The target is a helix-turn-helix domain-containing protein from Leuconostoc.

Target sequence: MNRLKELRLERGLTLKYMQLGTGINFTTLSKYENNIQQPKLETWELLADYFDVDPEYLVGWSDVKRKELISGTAKNVQQKSD

Starting binder, a nanobody numbered sequentially along its chain: EVQLVESGGGVVQPGGSLRLSCAASGSVSSLKAAYWYRQAAGIERELIATINTRNTGNYVDSVKGRFTISRDNSENTMYLQMNSLRAEDTGLYYCAADRITRYSAAMYWGQGTLVTVSS

Backbone model:
């Protein structure tokens, strides 16, 4: 359901590498990416910042990685190869 | 293409304080977590502090309560405030940072700044 595993693998990251940078134990990260345990909102935000995506993309509610404002108008940026 | 430069090392007496700085330059927009490591003579480099993308610091037990990691993203600089220094804190201090892009991750390292704690 969520995109945590997809985003990790796209970037060539191991769970232990992510543990180093996020401070989240690698076994807990495994449970998150396999939908065994749900992180709190602030943990979703940390992980979204880590991957440079919006939280709704990370949790699987959106197909848009990150919304941008251009000339005061928000635009959806769809990147199929990402 | 990321450079990290440490500064602020020196000689200090036990109980003293130092503040280390780590300035990042180059392709800094993809930098995420940042780290301080230290290396005493004859020992492997050890992680002592981390700061994540939400600016939460984490520390190993030997420095907890004495060292504080912080970051100023507007200047691409992170800091290590070291208080109550002890002889065992002597060593070469390295900063490091993750660069995480769409397809890869790599860790970048500074060249180190020496901290000597001696009476």
């Amino acid at each position: 359901m969520n995109r945590l595993k997809e985003l990790r693998l796209e970037r060539g990251l191991t769970l232990k590498y992510m543990q180093l940078g996020t401070g989240i134990n690698f076994t807990t990260l495994s449970k998150y990416e396999n939908n065994i345990q749900q992180p709190k909102l602030e943990t979703w935000e940390l992980l979204a910042d880590y991957f440079d995506v919006d939280p709704e993309y990370l949790v699987g509610w959106s197909d848009v990685k990150r919304k941008e404002l251009i000339s005061g108008t928000a635009k959806n940026v769809q990147q199929k190869s990402d | 293409e990321v450079q990290l430069v440490e500064s602020g090392g020196g000689v200090v007496q036990p109980g003293g304080s130092l503040r280390l700085s780590c300035a990042a330059s180059g392709s800094v927009s993809s930098l995420k977590a940042a780290y301080w490591y230290r290396q005493a003579a004859g020992i492997e480099r050890e992680l002592i502090a981390t700061i994540n993308t939400r600016n939460t610091g984490n520390y190993v037990d030997s420095v907890k309560g004495r060292f504080t990691i912080s970051r100023d993203n507007s200047e691409n600089t992170m800091y290590l405030q070291m208080n109550s220094l002890r002889a065992e804190d002597t060593g070469l201090y390295y900063c490091a940072a993750d660069r995480i892009t769409r397809y890869s991750a790599a860790m970048y390292w500074g060249q180190g700044t020496l901290v000597t704690v001696s009476s």

All structures and outcomes here are computed predictions, and none has been tested by experiment.

Is mutating the binder's isoleucine 100 to glutamate an upgrade? No, it is predicted to be a large downgrade. In the starting design, this CDR3 residue rests against the target's Arg11 and Tyr50, while the mutant cannot be placed reliably on the target. A glutamate might seem a natural partner for Arg11, but burying its charge beside an aromatic ring probably costs more than the pairing could repay. The starting design remains the parent sequence.

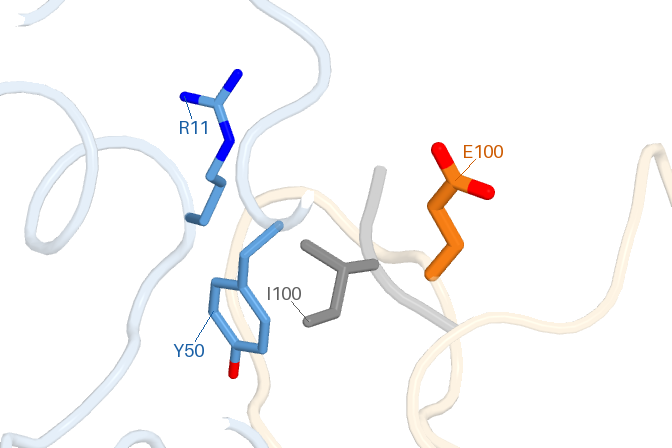
Isoleucine 100 to glutamate, laid onto the parent's pose, with the old side chain gray, the new one orange and the target's Arg11 and Tyr50 blue. The close-ups each come from a single predicted structure, whose polar contacts are dashed; the text follows the consensus of the predictions, so the two can differ.

Would changing threonine 50 to leucine give a stronger or a weaker candidate for binding? Much weaker, the prediction suggests. The binder's Thr50, in CDR2, only grazes the target's Leu20, and the leucine design finds no convincing binding arrangement. Two leucines would ordinarily pack well together, so the contacts do not explain this result. Thr50 stays.

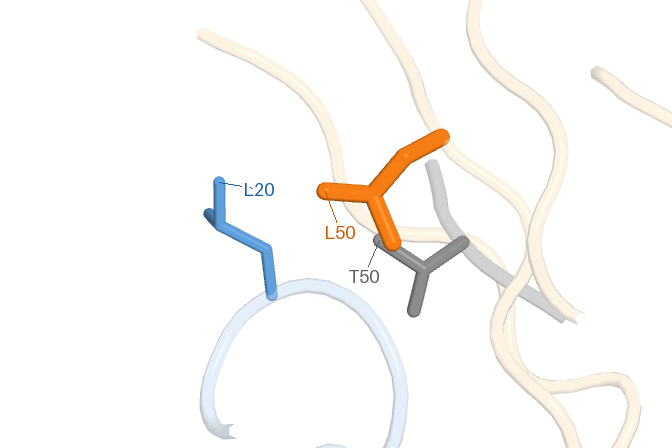
Threonine 50 to leucine, beside the target's Leu20.

If lysine 32 were mutated to glycine, would binding suffer? Yes, predicted binding suffers badly. The binder's Lys32, in CDR1, lies against the target's Tyr50 and forms a salt bridge with its Asp52. Glycine offers neither a hydrocarbon stem for the ring nor a positive tip for the acid, and it may also loosen the loop. That could explain why the mutant's position is uncertain. Lys32 is kept.

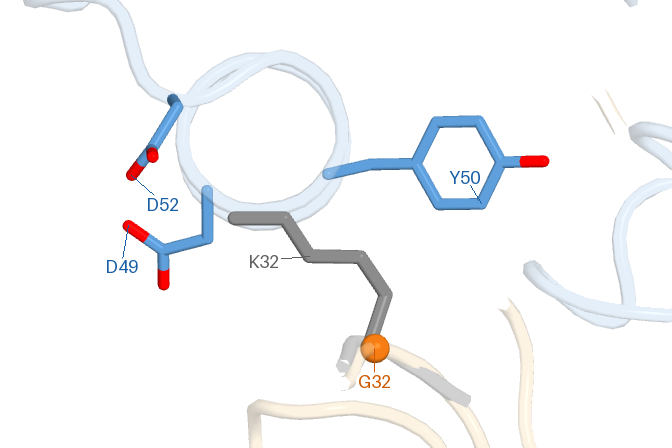
Lysine 32 to glycine, laid onto the parent's pose near the target's Asp49, Tyr50 and Asp52.

If you tried threonine 50 to valine, what outcome would you anticipate? An improvement is predicted, and this design becomes the parent sequence. Valine keeps threonine's shape but replaces its hydroxyl with a methyl, which plausibly suits the target's nonpolar Leu20, and the glancing contact there becomes proper packing.

The whole binder also shifts. Its Ser30 gains a hydrogen bond to the target's Asp52, and its Lys32 gains hydrogen bonds to the target backbone at Asp49 and Tyr50. Meanwhile, binder Tyr35 loses its hydrogen bond and packing with target Gly21, and binder Asn52 leaves target Leu46. The benefit may therefore come partly from the new fit.

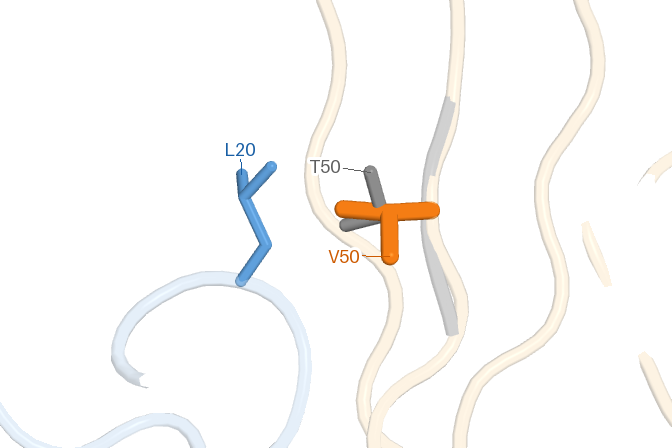
Threonine 50 to valine beside the target's Leu20, with the old binder laid onto the new pose.

Gain, loss or no change from tyrosine 103 to arginine? A large predicted loss, so the tyrosine stays. The binder's Tyr103, in CDR3, only brushes the target's Arg11 and Lys65, yet the mutant has no dependable placement. Both target residues are positively charged, so repulsion from the added arginine is a reasonable guess at the cause.

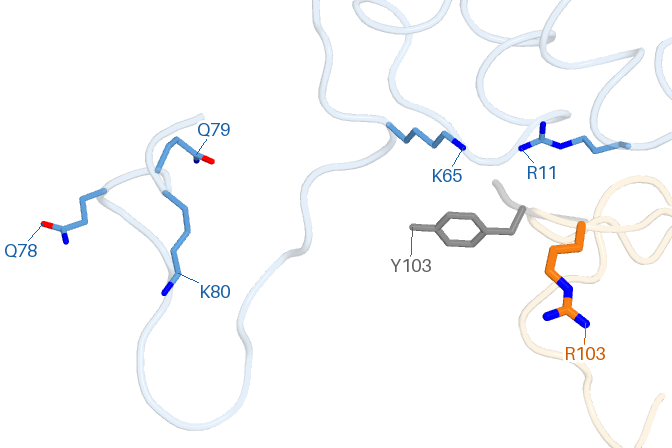
Tyrosine 103 to arginine, with target residues including Arg11, Lys65 and Gln79.

Is asparagine 52 to serine an upgrade? No, it is modelled as a steep downgrade. The binder's Asn52, in CDR2, nestles against the target's Gly21 and Thr22 at the end of a helix. With serine, no clear complex emerges. Serine is also polar, but it may be too short to cover the surface that the amide covers. The parent sequence is unchanged.

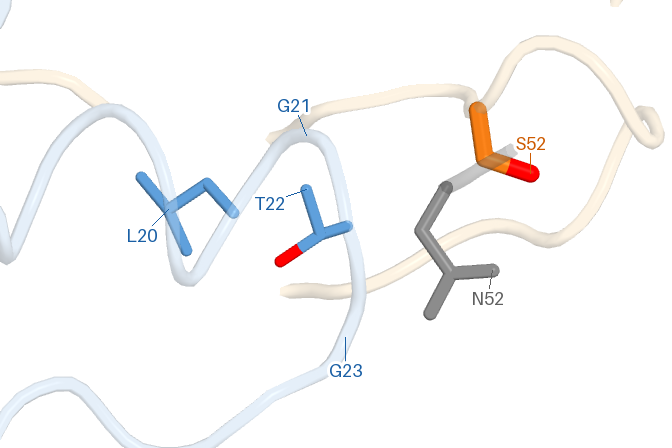
Asparagine 52 to serine, beside the target's Leu20, Gly21, Thr22 and Gly23.

Would the asparagine 52 to histidine design be a stronger or a weaker candidate? Far weaker, by prediction, and it is set aside. Where asparagine fits against the target's Gly21 and Thr22, histidine leaves the binding arrangement unresolved. It can donate and accept hydrogen bonds too, but its larger, rigid ring may sit poorly so close to the target's backbone.

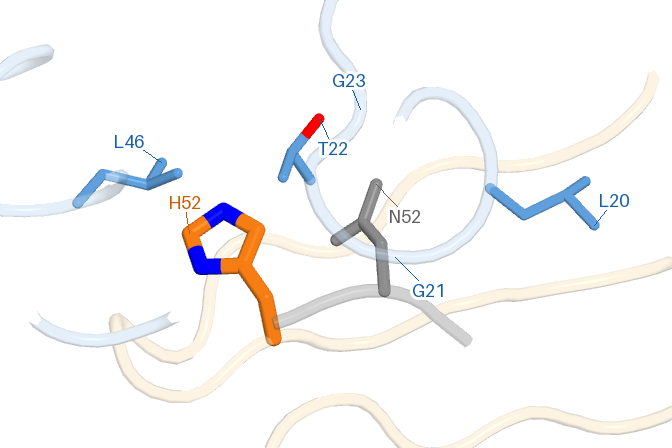
Asparagine 52 to histidine, with target residues including Gly21, Thr22 and Leu46.

If arginine 54 were mutated to tyrosine, would binding suffer? Yes, it is expected to suffer greatly. In the parent sequence, this CDR2 arginine hydrogen bonds to the backbone of the target's Thr22 and leans on its Leu46. The mutant cannot be positioned with confidence. A stiff, neutral ring may be a poor substitute for a flexible, positive side chain near acidic target residues such as Glu42. Arg54 is retained.

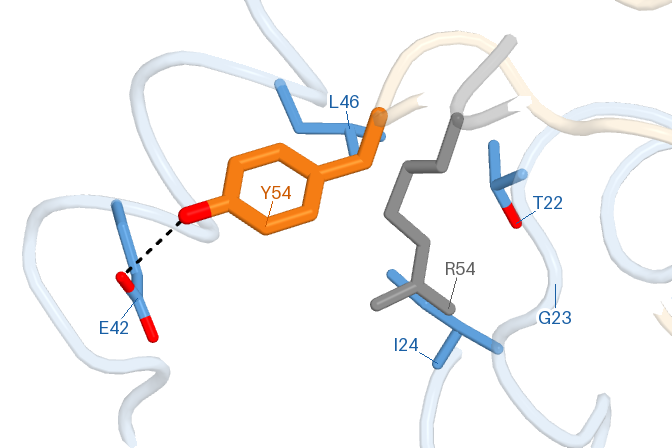
Arginine 54 to tyrosine, with target residues including Thr22, Glu42 and Leu46.

What would you anticipate from mutating arginine 102 to asparagine? A sharp decline in predicted binding. This CDR3 residue uses its backbone to hydrogen bond with the target's Arg11, Lys65 and Phe51, and it packs against the target's Lys65 and Arg66. Asparagine removes a positive charge close to Arg66, which sounds helpful, yet no trustworthy complex results. The long side chain's packing may hold the loop where its backbone bonds can form, outweighing the repulsion. Arg102 stays.

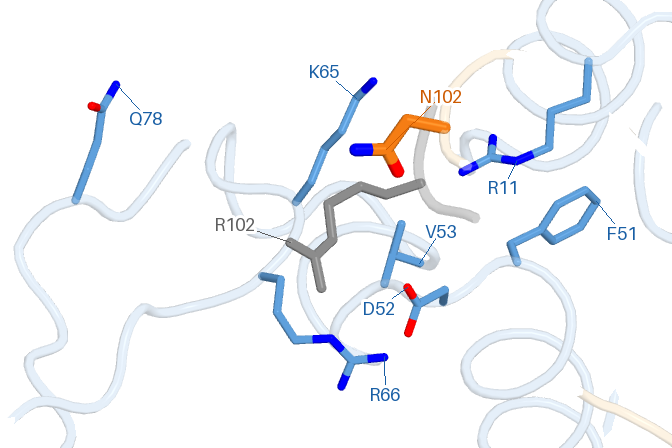
Arginine 102 to asparagine, with target residues including Arg11, Phe51, Lys65 and Arg66.

Gain, loss or no change from serine 104 to glutamine? A predicted loss, so the serine is kept. Either residue at this CDR3 position makes only marginal contact with the target's Arg11. Elsewhere, the binder's Lys32 loses its hydrogen bond to the backbone of target Tyr50. The local contacts offer no explanation, and the effect may be indirect.

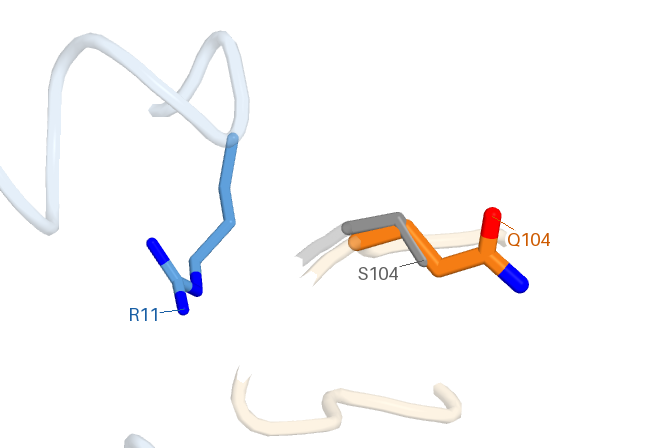
Serine 104 to glutamine, near the target's Arg11.

Is serine 30 to leucine an upgrade? No, it is a computed downgrade. The binder's Ser30, in CDR1, hydrogen bonds to the target's Asp52, whereas leucine makes no lasting contact. Nearby, binder Lys32 loses its salt bridge to that aspartate, along with its packing and hydrogen bond to target Tyr50. Binder Arg102 picks up a salt bridge with the aspartate, apparently without making up the difference. The small polar serine seems to support this network, and it stays.

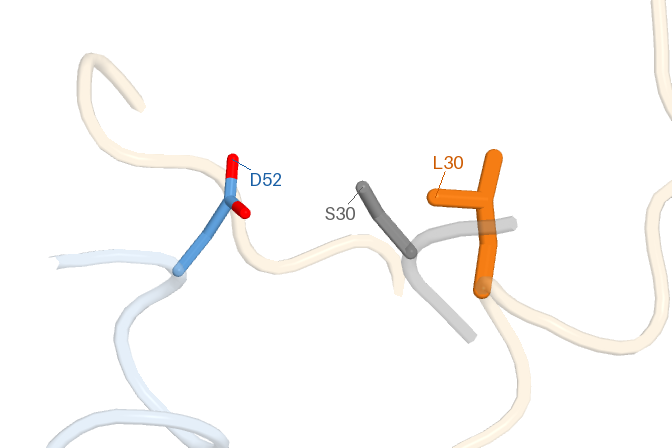
Serine 30 to leucine, near the target's Asp52.

Would asparagine 52 to leucine make a stronger or a weaker candidate? A much weaker one is predicted. The parent's contacts with the target's Gly21 and Thr22 give way to an uncertain placement. Leucine is close to asparagine in size but nonpolar. Taken with the serine and histidine designs, this suggests that the site depends on both the shape and the polarity of the amide. Asn52 remains in the binder.

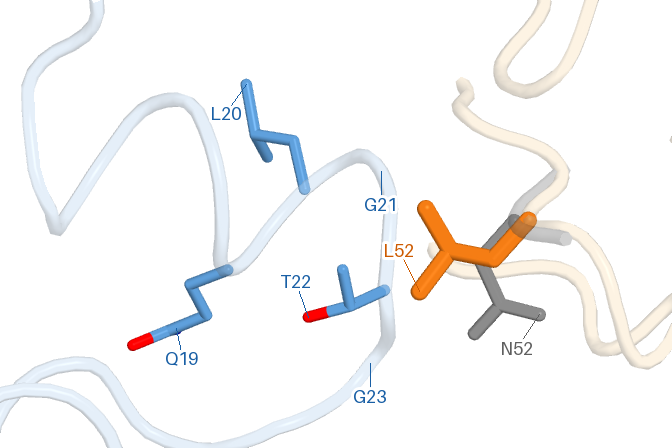
Asparagine 52 to leucine, laid onto the parent's pose beside the target's Gln19 through Gly23.

If threonine 53 were mutated to isoleucine, would binding suffer? No, predicted binding improves, and this design becomes the parent sequence. The binder's Thr53, in CDR2, hydrogen bonds to the backbone of the target's Gly21 through both its own backbone and its side chain. Isoleucine keeps the backbone bond and trades the other for packing against the target's Leu46 and Tyr50. Covering that hydrophobic patch appears to be worth more than the hydroxyl's bond.

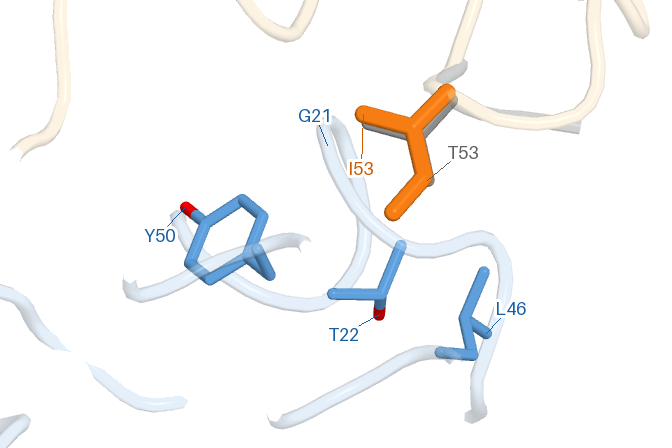
Threonine 53 to isoleucine, with the target's Gly21, Thr22, Leu46 and Tyr50.

If you tried valine 50 to tryptophan, what would you expect? Essentially no change in modelled binding, so the parent sequence keeps valine. Tryptophan still packs against the target's Leu20 and adds a hydrogen bond to its backbone, while binder Asn52 loses contact with target Thr22. These effects may cancel. Since so large a residue is tolerated here, bulk alone is unlikely to explain leucine's result in the earlier parent.

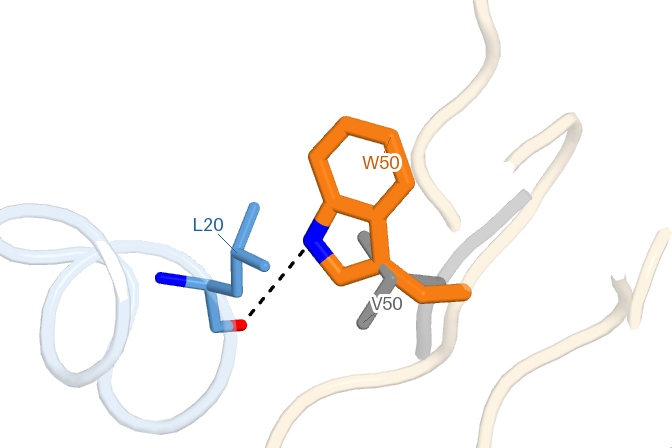
Valine 50 to tryptophan, beside the target's Leu20.

Gain, loss or no change from arginine 54 to tyrosine, now that the binder carries Ile53? A large predicted loss again, and arginine stays. Both side chains rest on the target's Leu46, and binder Tyr35 gains a hydrogen bond to target Tyr17. However, the binder's Ser30, Lys32 and Arg102 lose hydrogen bonds to the target's Asp52, Tyr50 and Phe51, respectively. Tyrosine seems to unsettle the wider interface even when the local packing survives.

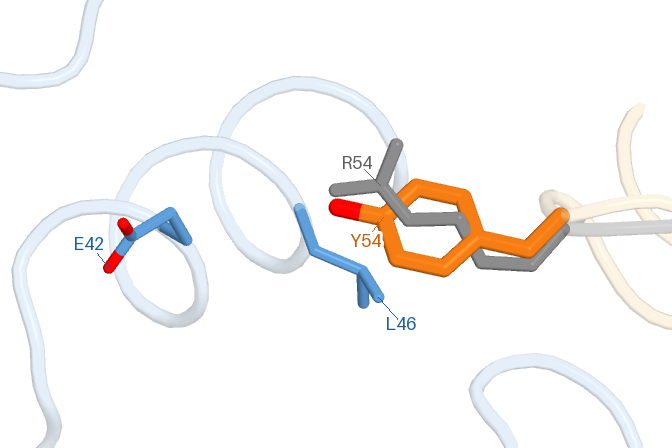
Arginine 54 to tyrosine, with the target's Glu42 and Leu46.

Is tyrosine 35 to alanine an upgrade? No, the prediction is a major downgrade. The binder's Tyr35, in CDR1, presses against the target's Leu20, while alanine keeps no consistent contact. The binder's framework residue Leu47 loses its hold on Leu20 as well. The ring probably supports a hydrophobic cluster that a lone methyl cannot sustain. Tyr35 is kept.

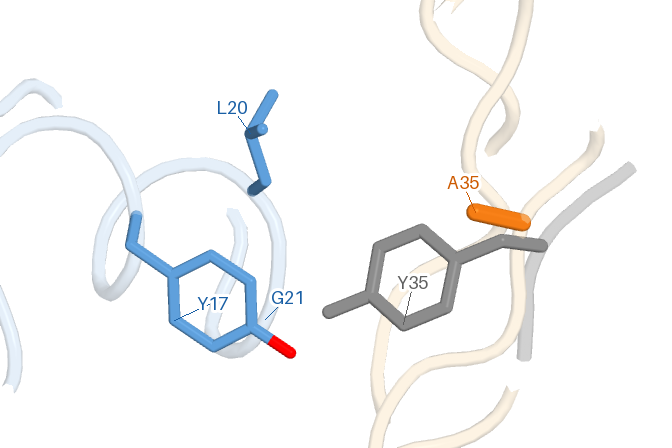
Tyrosine 35 to alanine, with the target's Tyr17, Leu20 and Gly21.

Would the threonine 101 to serine design be a stronger or a weaker candidate? Neither, as it is predicted to be about equivalent. Both versions of this CDR3 residue hydrogen bond to the target's Arg11 through their backbone, which probably explains why losing a side-chain methyl matters so little. The parent sequence keeps threonine.

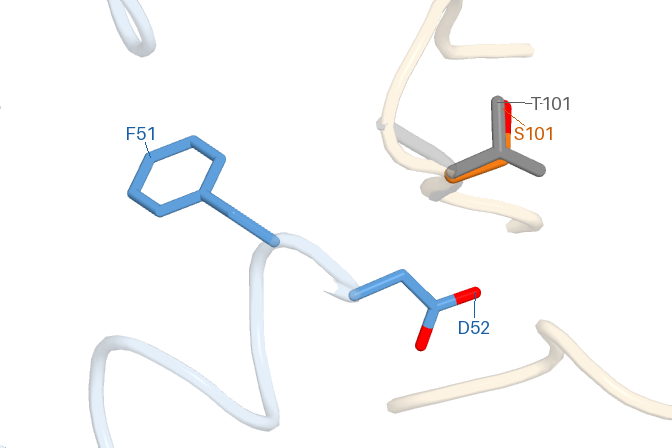
Threonine 101 to serine, near the target's Phe51 and Asp52.

The best design overall carries two mutations, threonine 50 to valine and threonine 53 to isoleucine. It is predicted to be far better than the start, though confidence in its modelled interface is only moderate.

Final sequence: EVQLVESGGGVVQPGGSLRLSCAASGSVSSLKAAYWYRQAAGIERELIAVINIRNTGNYVDSVKGRFTISRDNSENTMYLQMNSLRAEDTGLYYCAADRITRYSAAMYWGQGTLVTVSS

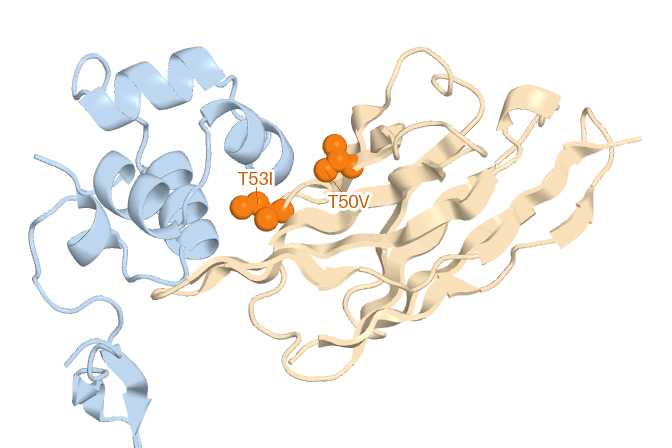
The whole final complex, with the target pale blue, the binder pale orange and the binder's Val50 and Ile53 side chains as orange spheres.

The predictions favor a binder that covers two hydrophobic areas of this target. Around the target's Leu20, they favor Tyr35 alongside Leu47 and Val50, with tryptophan an equal alternative at position 50. Across the target's Leu46, Tyr50 and Phe51, they favor the nonpolar side chains of Ile53 and Ile100.

Around these areas, the preferences are polar and specific. The binder's small Ser30 and positive Lys32 engage the target's Asp52, its Asn52 amide fits against target Gly21 and Thr22, and its long Arg54 lies on target Leu46. Binder Arg102 combines packing with backbone hydrogen bonds, while position 101 accepts threonine or serine. The binder's Asp98 and Met107 also meet target Tyr17, and its Ala105 meets target Arg11, but no design tests them.

In the binder, the predictions argue against a negative charge at 100, a positive charge at 103, trimming the side chains at 32, 35 or 102, and replacing Asn52. They also disfavor tyrosine at 54, glutamine at 104 and leucine at 30 or 50, so added hydrophobic surface is expected to help only where its shape fits and the surrounding polar contacts are largely preserved.